# Side-chain swaps in a minibinder for an ArsR family regulator

The target is a bacterial transcriptional regulator of the ArsR family.

Target sequence: MVNQYEDNLNEIFHALSDPTRREIVYMMAQKERTVSELAEPFDMSLAAISKHIKVLERANLVERNVRGRTHICRLNAASLSQVSEWLRFYERFWSNRFDPLEKELIKAQKKEH

The starting binder, 78 residues in four helices: SLVRRYARLIRRFDELEARADRNDPADMARLAEVMDQMEEVKAAMFGEDSGIGQVLAAMMKDAGGEEEFESFRAVLRQ

Folding the sequences together gives this model.
Amino acid sequence: MVNQYEDNLNEIFHALSDPTRREIVYMMAQKERTVSELAEPFDMSLAAISKHIKVLERANLVERNVRGRTHICRLNAASLSQVSEWLRFYERFWSNRFDPLEKELIKAQKKEH
Amino acid sequence: SLVRRYARLIRRFDELEARADRNDPADMARLAEVMDQMEEVKAAMFGEDSGIGQVLAAMMKDAGGEEEFESFRAVLRQ
């Protein structure tokens, strides 16, 4: 279960390590956008923005839909499902096992003041 | 790879917790050390400096609506 998601999640976190790509994703979270629209706030060439979009596509975060000559970019719902499942697995670990043990360790240390 | 390091730390936590004598200070110290390392990796992945948690929350809101967004923020402890 967890091993199946690790490689895909690594690609997602790697793709989001760059602040330009994070802003691009944030723009697409509001609505789907053309490549020209995504490039507008960055003062970058279309080629430079397209390179960032390709990284996001390789991580399966973004899909491109071609309608005539227009390339429309949107977030990939399947990748979001995988991220959500991974985080919920670890939330249960935190609430059920980690947090209770942490409280026990703090009480046992006898360094309260 | 922060994700892989985090997964390894969870497995280490599982091993130590299963074998730990709660009355043995050495066992509890090893558990505390792993727990400190897990907090460090979680902060690196999702802390304010990374920005990744905020982007993921926005993506979840788009796909799952307000309820999914709030559940996701709670998991990130933001």
């Amino acid at each position: 279960m967890v091993n199946q998601y690790e490689d895909n999640l690594n690609e997602i976190f790697h793709a989001l390590s760059d602040p330009t790509r994070r802003e691009i994703v944030y723009m697409m979270a509001q609505k789907e956008r053309t490549v020209s629209e995504l490039a507008e706030p960055f003062d970058m060439s279309l080629a430079a923005i397209s390179k960032h979009i390709k990284v996001l596509e390789r991580a399966n975060l973004v899909e491109r839909n071609v309608r005539g000559r227009t390339h429309i970019c949107r977030l990939n719902a399947a990748s979001l499902s995988q991220v959500s499942e991974w985080l919920r697995f670890y939330e249960r670990f935190w609430s059920n096992r980690f947090d209770p043990l942490e409280k026990e360790l703090i009480k046992a240390q006898k360094k309260e003041h | 790879s922060l994700v892989r390091r985090y997964a390894r730390l969870i497995r280490r936590f599982d091993e130590l917790e299963a074998r730990a004598d709660r009355n043995d200070p050495a066992d509890m110290a090893r558990l505390a050390e792993v727990m400190d390392q897990m907090e460090e990796v979680k902060a690196a992945m999702f802390g304010e400096d990374s920005g990744i948690g905020q982007v993921l929350a926005a993506m979840m809101k788009d796909a799952g609506g307000e309820e999914e967004f709030e559940s996701f923020r709670a998991v990130l402890r933001q």

The site on the target is mostly helical. It includes an aromatic stretch from Trp86 to Phe98 and a hydrophobic surface around Phe13, Val25 and Leu80, along with charged residues such as Asp7, Arg97 and Glu104. All structures and outcomes here are computed, and none has been checked by experiment. Each design is compared with the working design, the best one so far.

## 1. V3F

The V3F swap in helix 1 is computed to be favorable and is kept. Like valine, phenylalanine lies against the target's Leu9, Asn10 and Phe13, but it also reaches Glu6 and Trp86. The ring probably fills space that valine leaves empty.

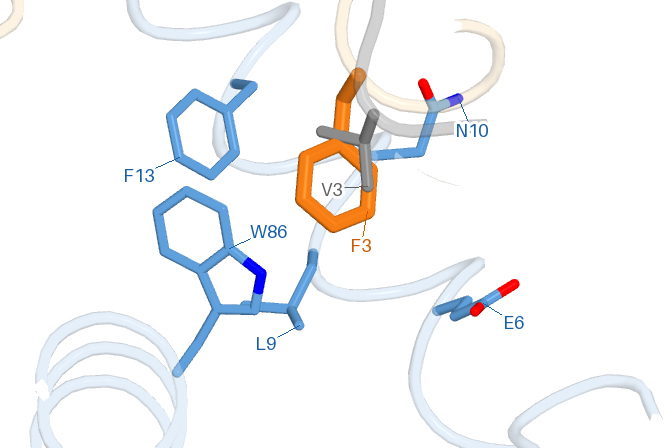
V3F, with the old side chain gray, the new one orange, and target Glu6, Leu9, Asn10, Phe13 and Trp86 blue. The close-ups each come from a single predicted structure, whose polar contacts are dashed; some don't hold up in repeat predictions, and the text doesn't count them.

## 2. K42Q

In helix 2, K42Q is computed to be unfavorable, so lysine stays. Lysine rests on target Trp94. Glutamine holds that contact and hydrogen-bonds to target Tyr90, but binder Phe46 loses its contact with Tyr90. A new hydrogen bond does not guarantee a better interface.

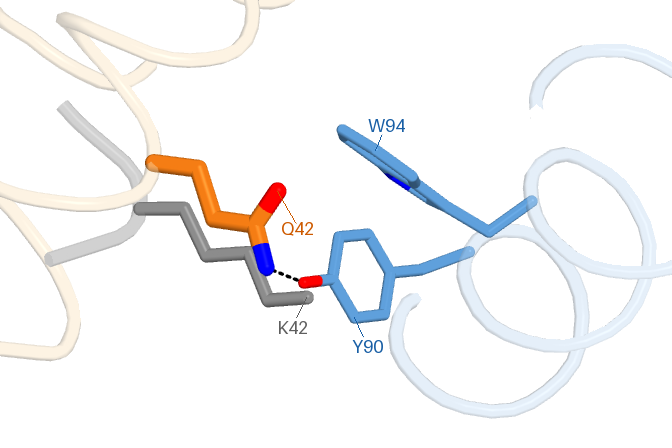
K42Q beside target Tyr90 and Trp94.

## 3. Y6K

Computation finds Y6K strongly unfavorable, and it is dropped. The helix 1 tyrosine sits among target Trp86, Tyr90 and Trp94; with lysine, the binder cannot be placed reliably. A charge is probably costly to bury among these rings.

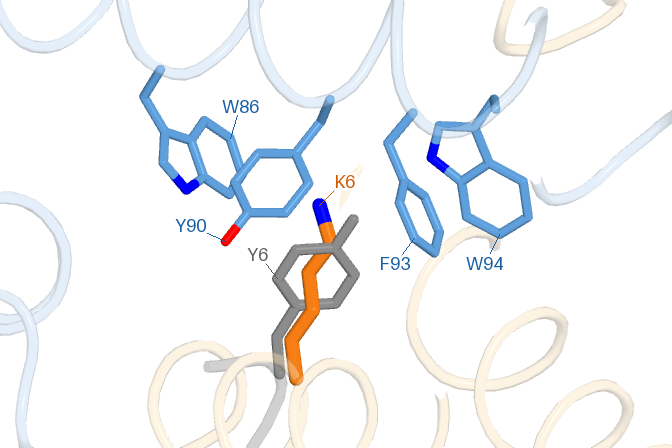
Y6K with target Trp86, Tyr90, Phe93 and Trp94.

## 4. M35E and M38R

Together, M35E and M38R are computed to be strongly unfavorable, and neither is kept. In helix 2, Met35 contacts target Phe98, Leu101, Glu102 and Leu105, while Met38 meets target Phe93 and Phe98. The variant yields no trustworthy complex. Charges likely suit this oily patch poorly, though neither swap can be blamed alone.

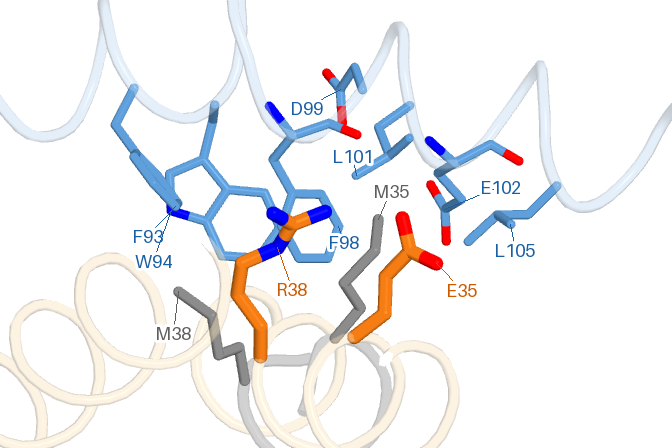
M35E and M38R, laid onto the earlier pose, near target Phe93, Phe98, Leu101 and Leu105.

## 5. V55W

V55W, in helix 3, is computed to be unfavorable and is set aside. Valine fits against target Arg22 and Val25. With tryptophan the binder's placement becomes uncertain, perhaps because the indole is too bulky.

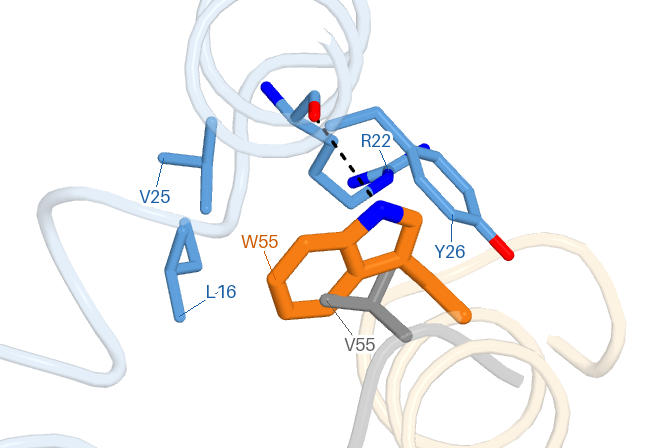
V55W near target Leu16, Arg22, Val25 and Tyr26.

## 6. V75A

The computed effect of V75A is neutral, and valine remains. This helix 4 residue contacts target Tyr90 and Glu91, whereas alanine only grazes Glu91. The lost packing seems to contribute little.

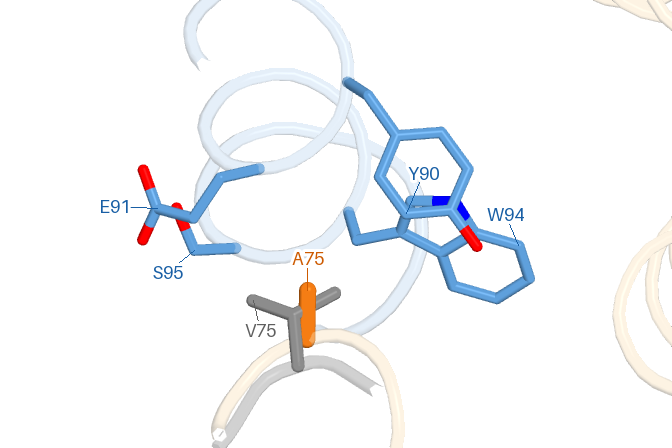
V75A with target Tyr90, Glu91, Trp94 and Ser95.

## 7. A7Q

A7Q is computed to be favorable and joins the working design. From helix 1, alanine scarcely reaches target Glu6. Glutamine lies against it and hydrogen-bonds to both Glu6 and target Trp86, so its length and polar tip plausibly explain the gain.

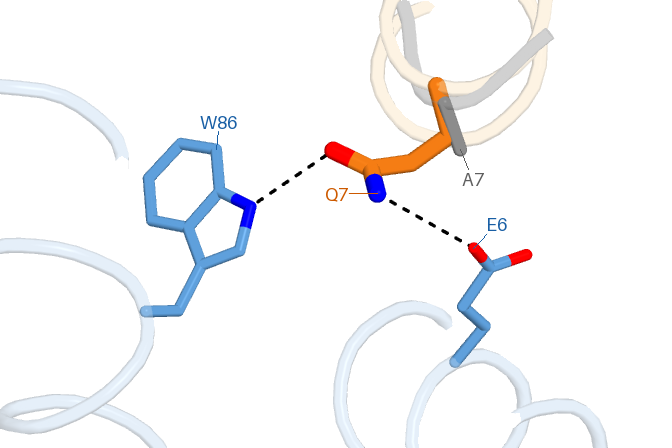
A7Q beside target Glu6 and Trp86.

## 8. M38Y

For M38Y the computed result is unfavorable, and methionine is retained. Methionine touches target Phe93 and Phe98, tyrosine only Phe98. Some packing appears elsewhere, but the salt bridge from binder Arg4 to target Asp7 and the hydrogen bond from binder Tyr6 to target Trp94 disappear. The rigid ring may shift how the helices sit.

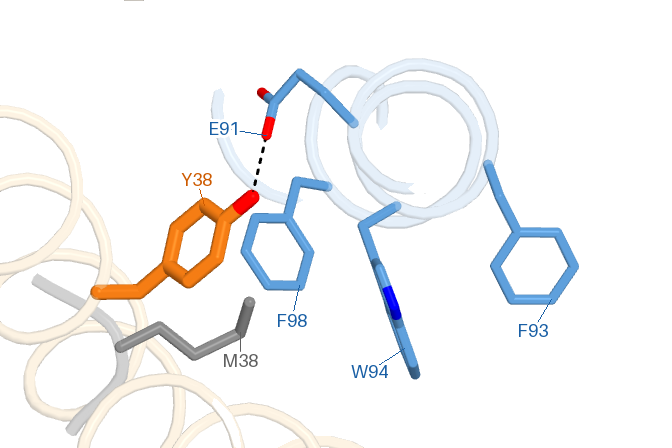
M38Y near target Phe93, Trp94 and Phe98.

## 9. D62A

In helix 3, D62A is computed to be favorable and is carried forward. Aspartate only brushes target Ala29, while alanine settles against it, and binder Met59 gains target Leu16. A small nonpolar group probably matches this spot better than a carboxylate.

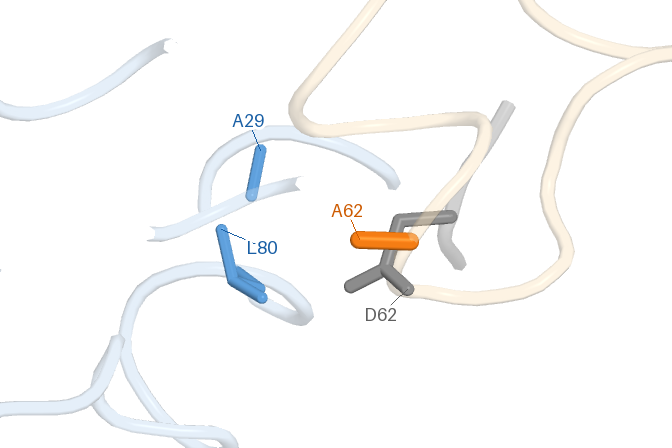
D62A with target Ala29 and Leu80.

## 10. G65L

G65L comes out favorable in the computation and is adopted. Glycine, in helix 4, has no stable target contact, whereas leucine reaches target Leu80 and Ser81. Contacts elsewhere are both gained and lost. Added packing may help, as may leucine's greater tendency to form a helix.

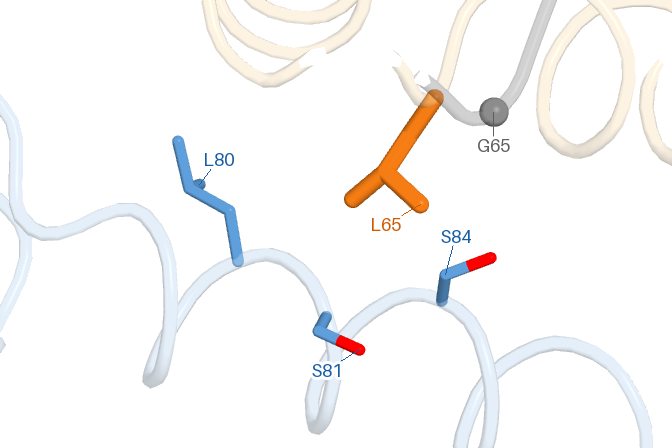
G65L near target Leu80, Ser81 and Ser84.

## 11. V55D and L65W

The pair V55D and L65W is computed to be strongly unfavorable and is discarded. Val55 contacts target Leu16, Arg22, Val25 and Tyr26; aspartate retains only Arg22, forming a salt bridge. Trp65 keeps target Leu80 and trades Ser81 for Ala77. Lost hydrophobic packing along helix 3 is a plausible cause, but the two effects cannot be separated.

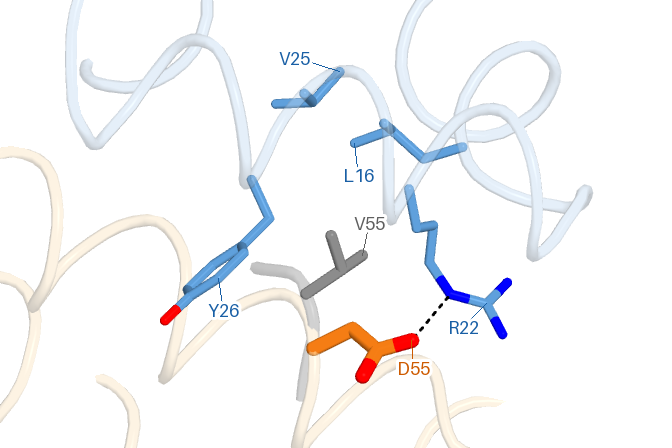
V55D with target Leu16, Arg22, Val25 and Tyr26.

## 12. E39M

E39M, in helix 2, is computed to be unfavorable, so glutamate stays. Glutamate touches target Phe98 and lies near the like charge of target Glu102. Methionine removes that repulsion and adds target Trp94, so local contacts do not explain the result. More distant losses, including binder Ile52 on target Phe13, may matter.

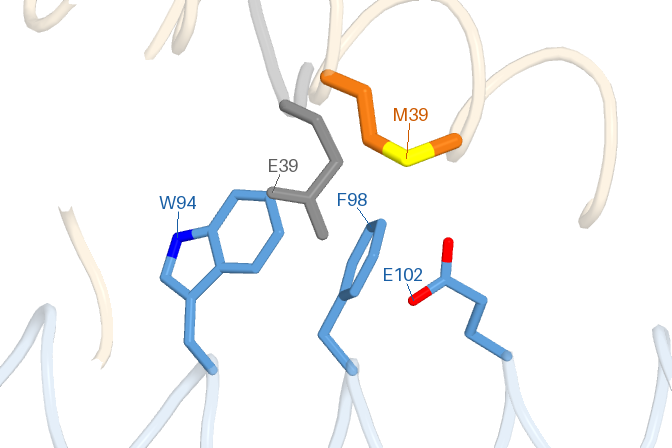
E39M beside target Trp94, Phe98 and Glu102.

## 13. Y6L and K42N

Made together, Y6L and K42N are computed to be strongly favorable, and both enter the working design. Leu6 gives up tyrosine's packing and hydrogen bond with target Trp94 and rests on Trp86 and Tyr90. Asn42 keeps lysine's contact with target Trp94 and hydrogen-bonds to Tyr90, which binder Met38 now also touches.

Glutamine makes the same contacts from position 42 in design 2, yet fares worse than lysine. The hydrogen bond alone is therefore an unlikely explanation: the gain could come from the shorter amide, the leucine, or their combined fit.

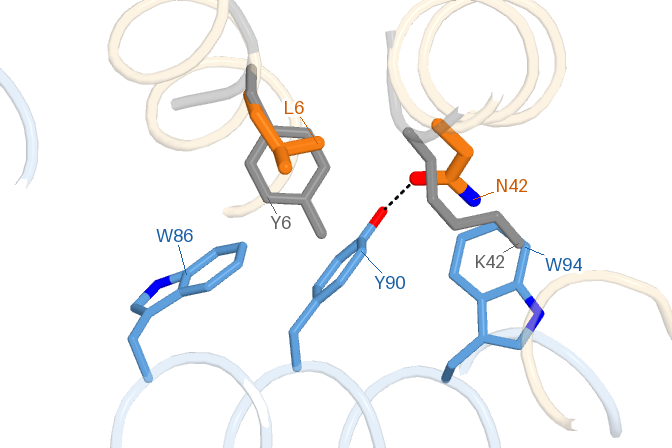
Y6L and K42N with target Trp86, Tyr90 and Trp94.

## 14. F72E

Computation rates F72E unfavorable, and it is not kept. The helix 4 phenylalanine covers target Leu87, Tyr90 and Glu91, while glutamate touches Arg88 and Glu91. Binder Met38 and Asn42 also lose packing against target Tyr90, suggesting that the ring supports a larger cluster.

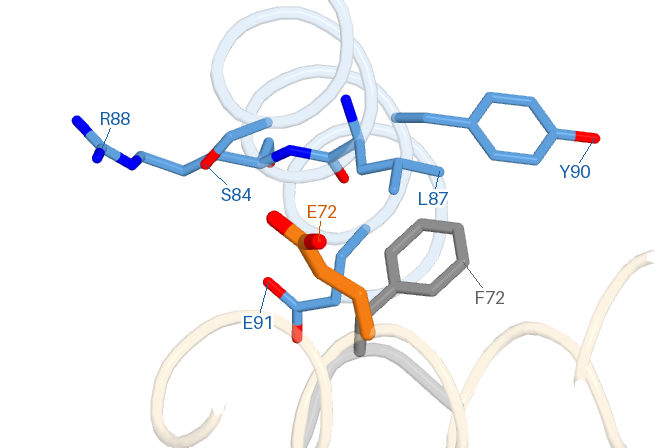
F72E near target Leu87, Arg88, Tyr90 and Glu91.

## 15. L76R

Near the end of helix 4, L76R is computed to be unfavorable, so leucine remains. Leucine lies on target Tyr90 and Trp94, but arginine finds no lasting partner on the target. Binder Met38 loses both rings too, so the same cluster is probably disturbed.

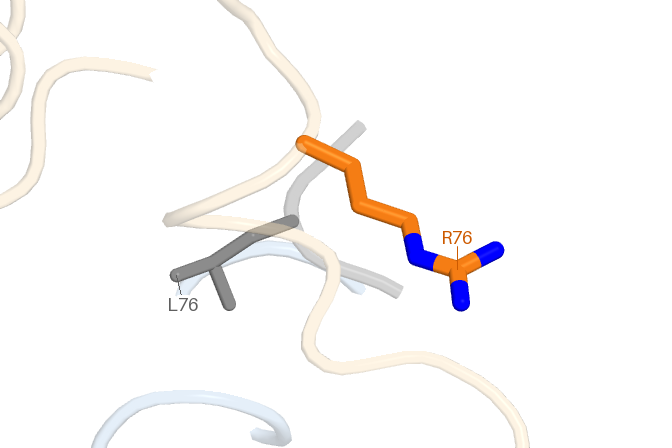
L76R, with the old binder laid onto the new pose and no target residue close enough to draw.

## 16. M59F

The M59F swap is computed to be unfavorable and is left out. From helix 3, methionine contacts target Leu16, Val25 and Leu80. Phenylalanine keeps Leu80 but exchanges the others for Leu61, Leu75 and Val83, while binder Val55 and Met60 lose some packing. A flexible chain may follow this surface better than a flat ring.

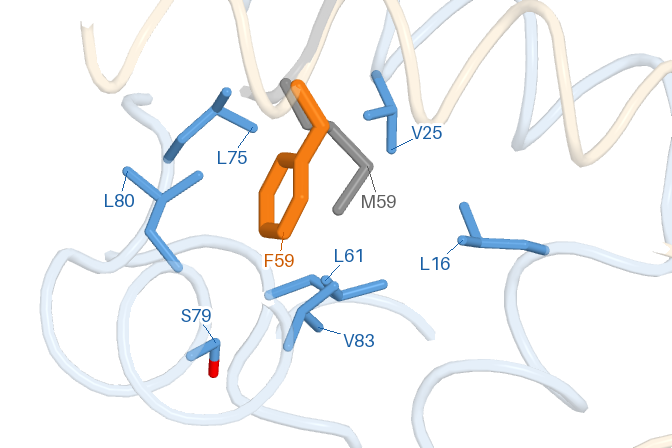
M59F among target Leu16, Val25, Leu61, Leu75, Leu80 and Val83.

## 17. I52Y

I52Y makes essentially no computed difference, and isoleucine stays in helix 3. Both residues contact target Phe13; tyrosine also hydrogen-bonds to its backbone and reaches target Leu16. The contacts do not reveal why this brings no benefit.

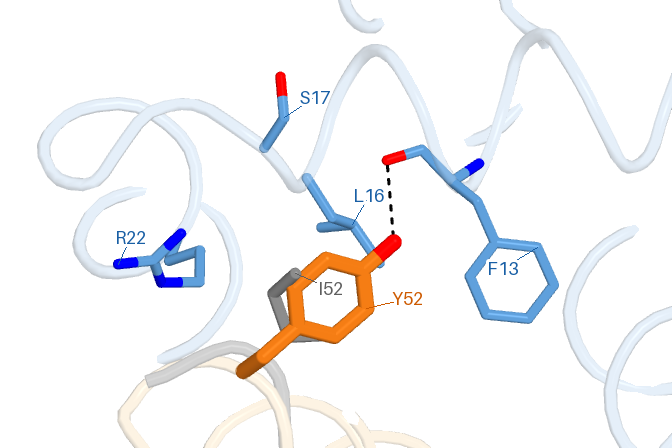
I52Y with target Phe13, Leu16, Ser17 and Arg22.

## 18. I10W

In helix 1, I10W is computed to be neutral and is not adopted. Tryptophan keeps isoleucine's contacts with target Phe89, Tyr90 and Phe93 and adds Trp86, while binder Met38 loses target Tyr90. These changes may cancel.

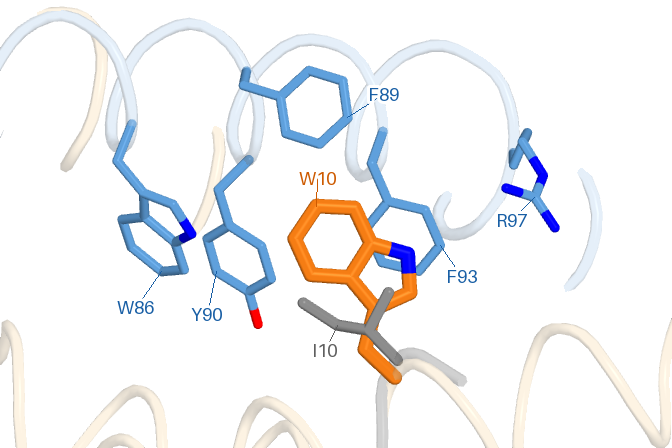
I10W near target Trp86, Phe89, Tyr90 and Phe93.

## The final design

Design 13 is the best overall, with a confidently modelled interface that is predicted to be far better than the starting one. It carries V3F, Y6L, A7Q, K42N, D62A and G65L.

Final sequence: SLFRRLQRLIRRFDELEARADRNDPADMARLAEVMDQMEEVNAAMFGEDSGIGQVLAAMMKAAGLEEEFESFRAVLRQ

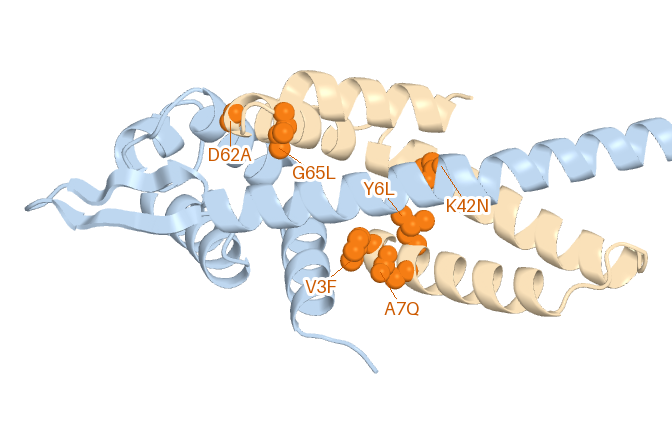
The final complex, with the target pale blue, the binder pale orange, and side chains that differ from the start as orange spheres.

## What this target wants from a binder

The predictions favor hydrophobic cover for the target's aromatic stretch, supplied by binder Phe3, Leu6, Ile10, Phe13, Met35, Met38, Phe46, Phe72 and Leu76. Within that cover, a short amide at position 42 does well when paired with Leu6.

On helix 3 they favor modest or flexible nonpolar side chains: Val55, Met59 and Ala62. Binder Gln7 and Leu65 help when introduced, although neither shows a steady target contact in the final model. Salt bridges, never swapped here, join binder Arg4 to target Asp7, binder Asp14 and Glu17 to target Arg97, and binder Arg22 to target Glu104.

The predictions disfavor the charges tried at binder positions 6, 72 and 76, and at 35 and 38 together, as well as Asp55 combined with Trp65. They also disfavor the aromatic rings tried at 38, 55 and 59, and methionine in place of Glu39. Positions 10, 52 and 75 tolerate the swaps tried without gaining from them. Added contacts alone do not assure a better prediction, so judge each swap also by what happens to its neighbors.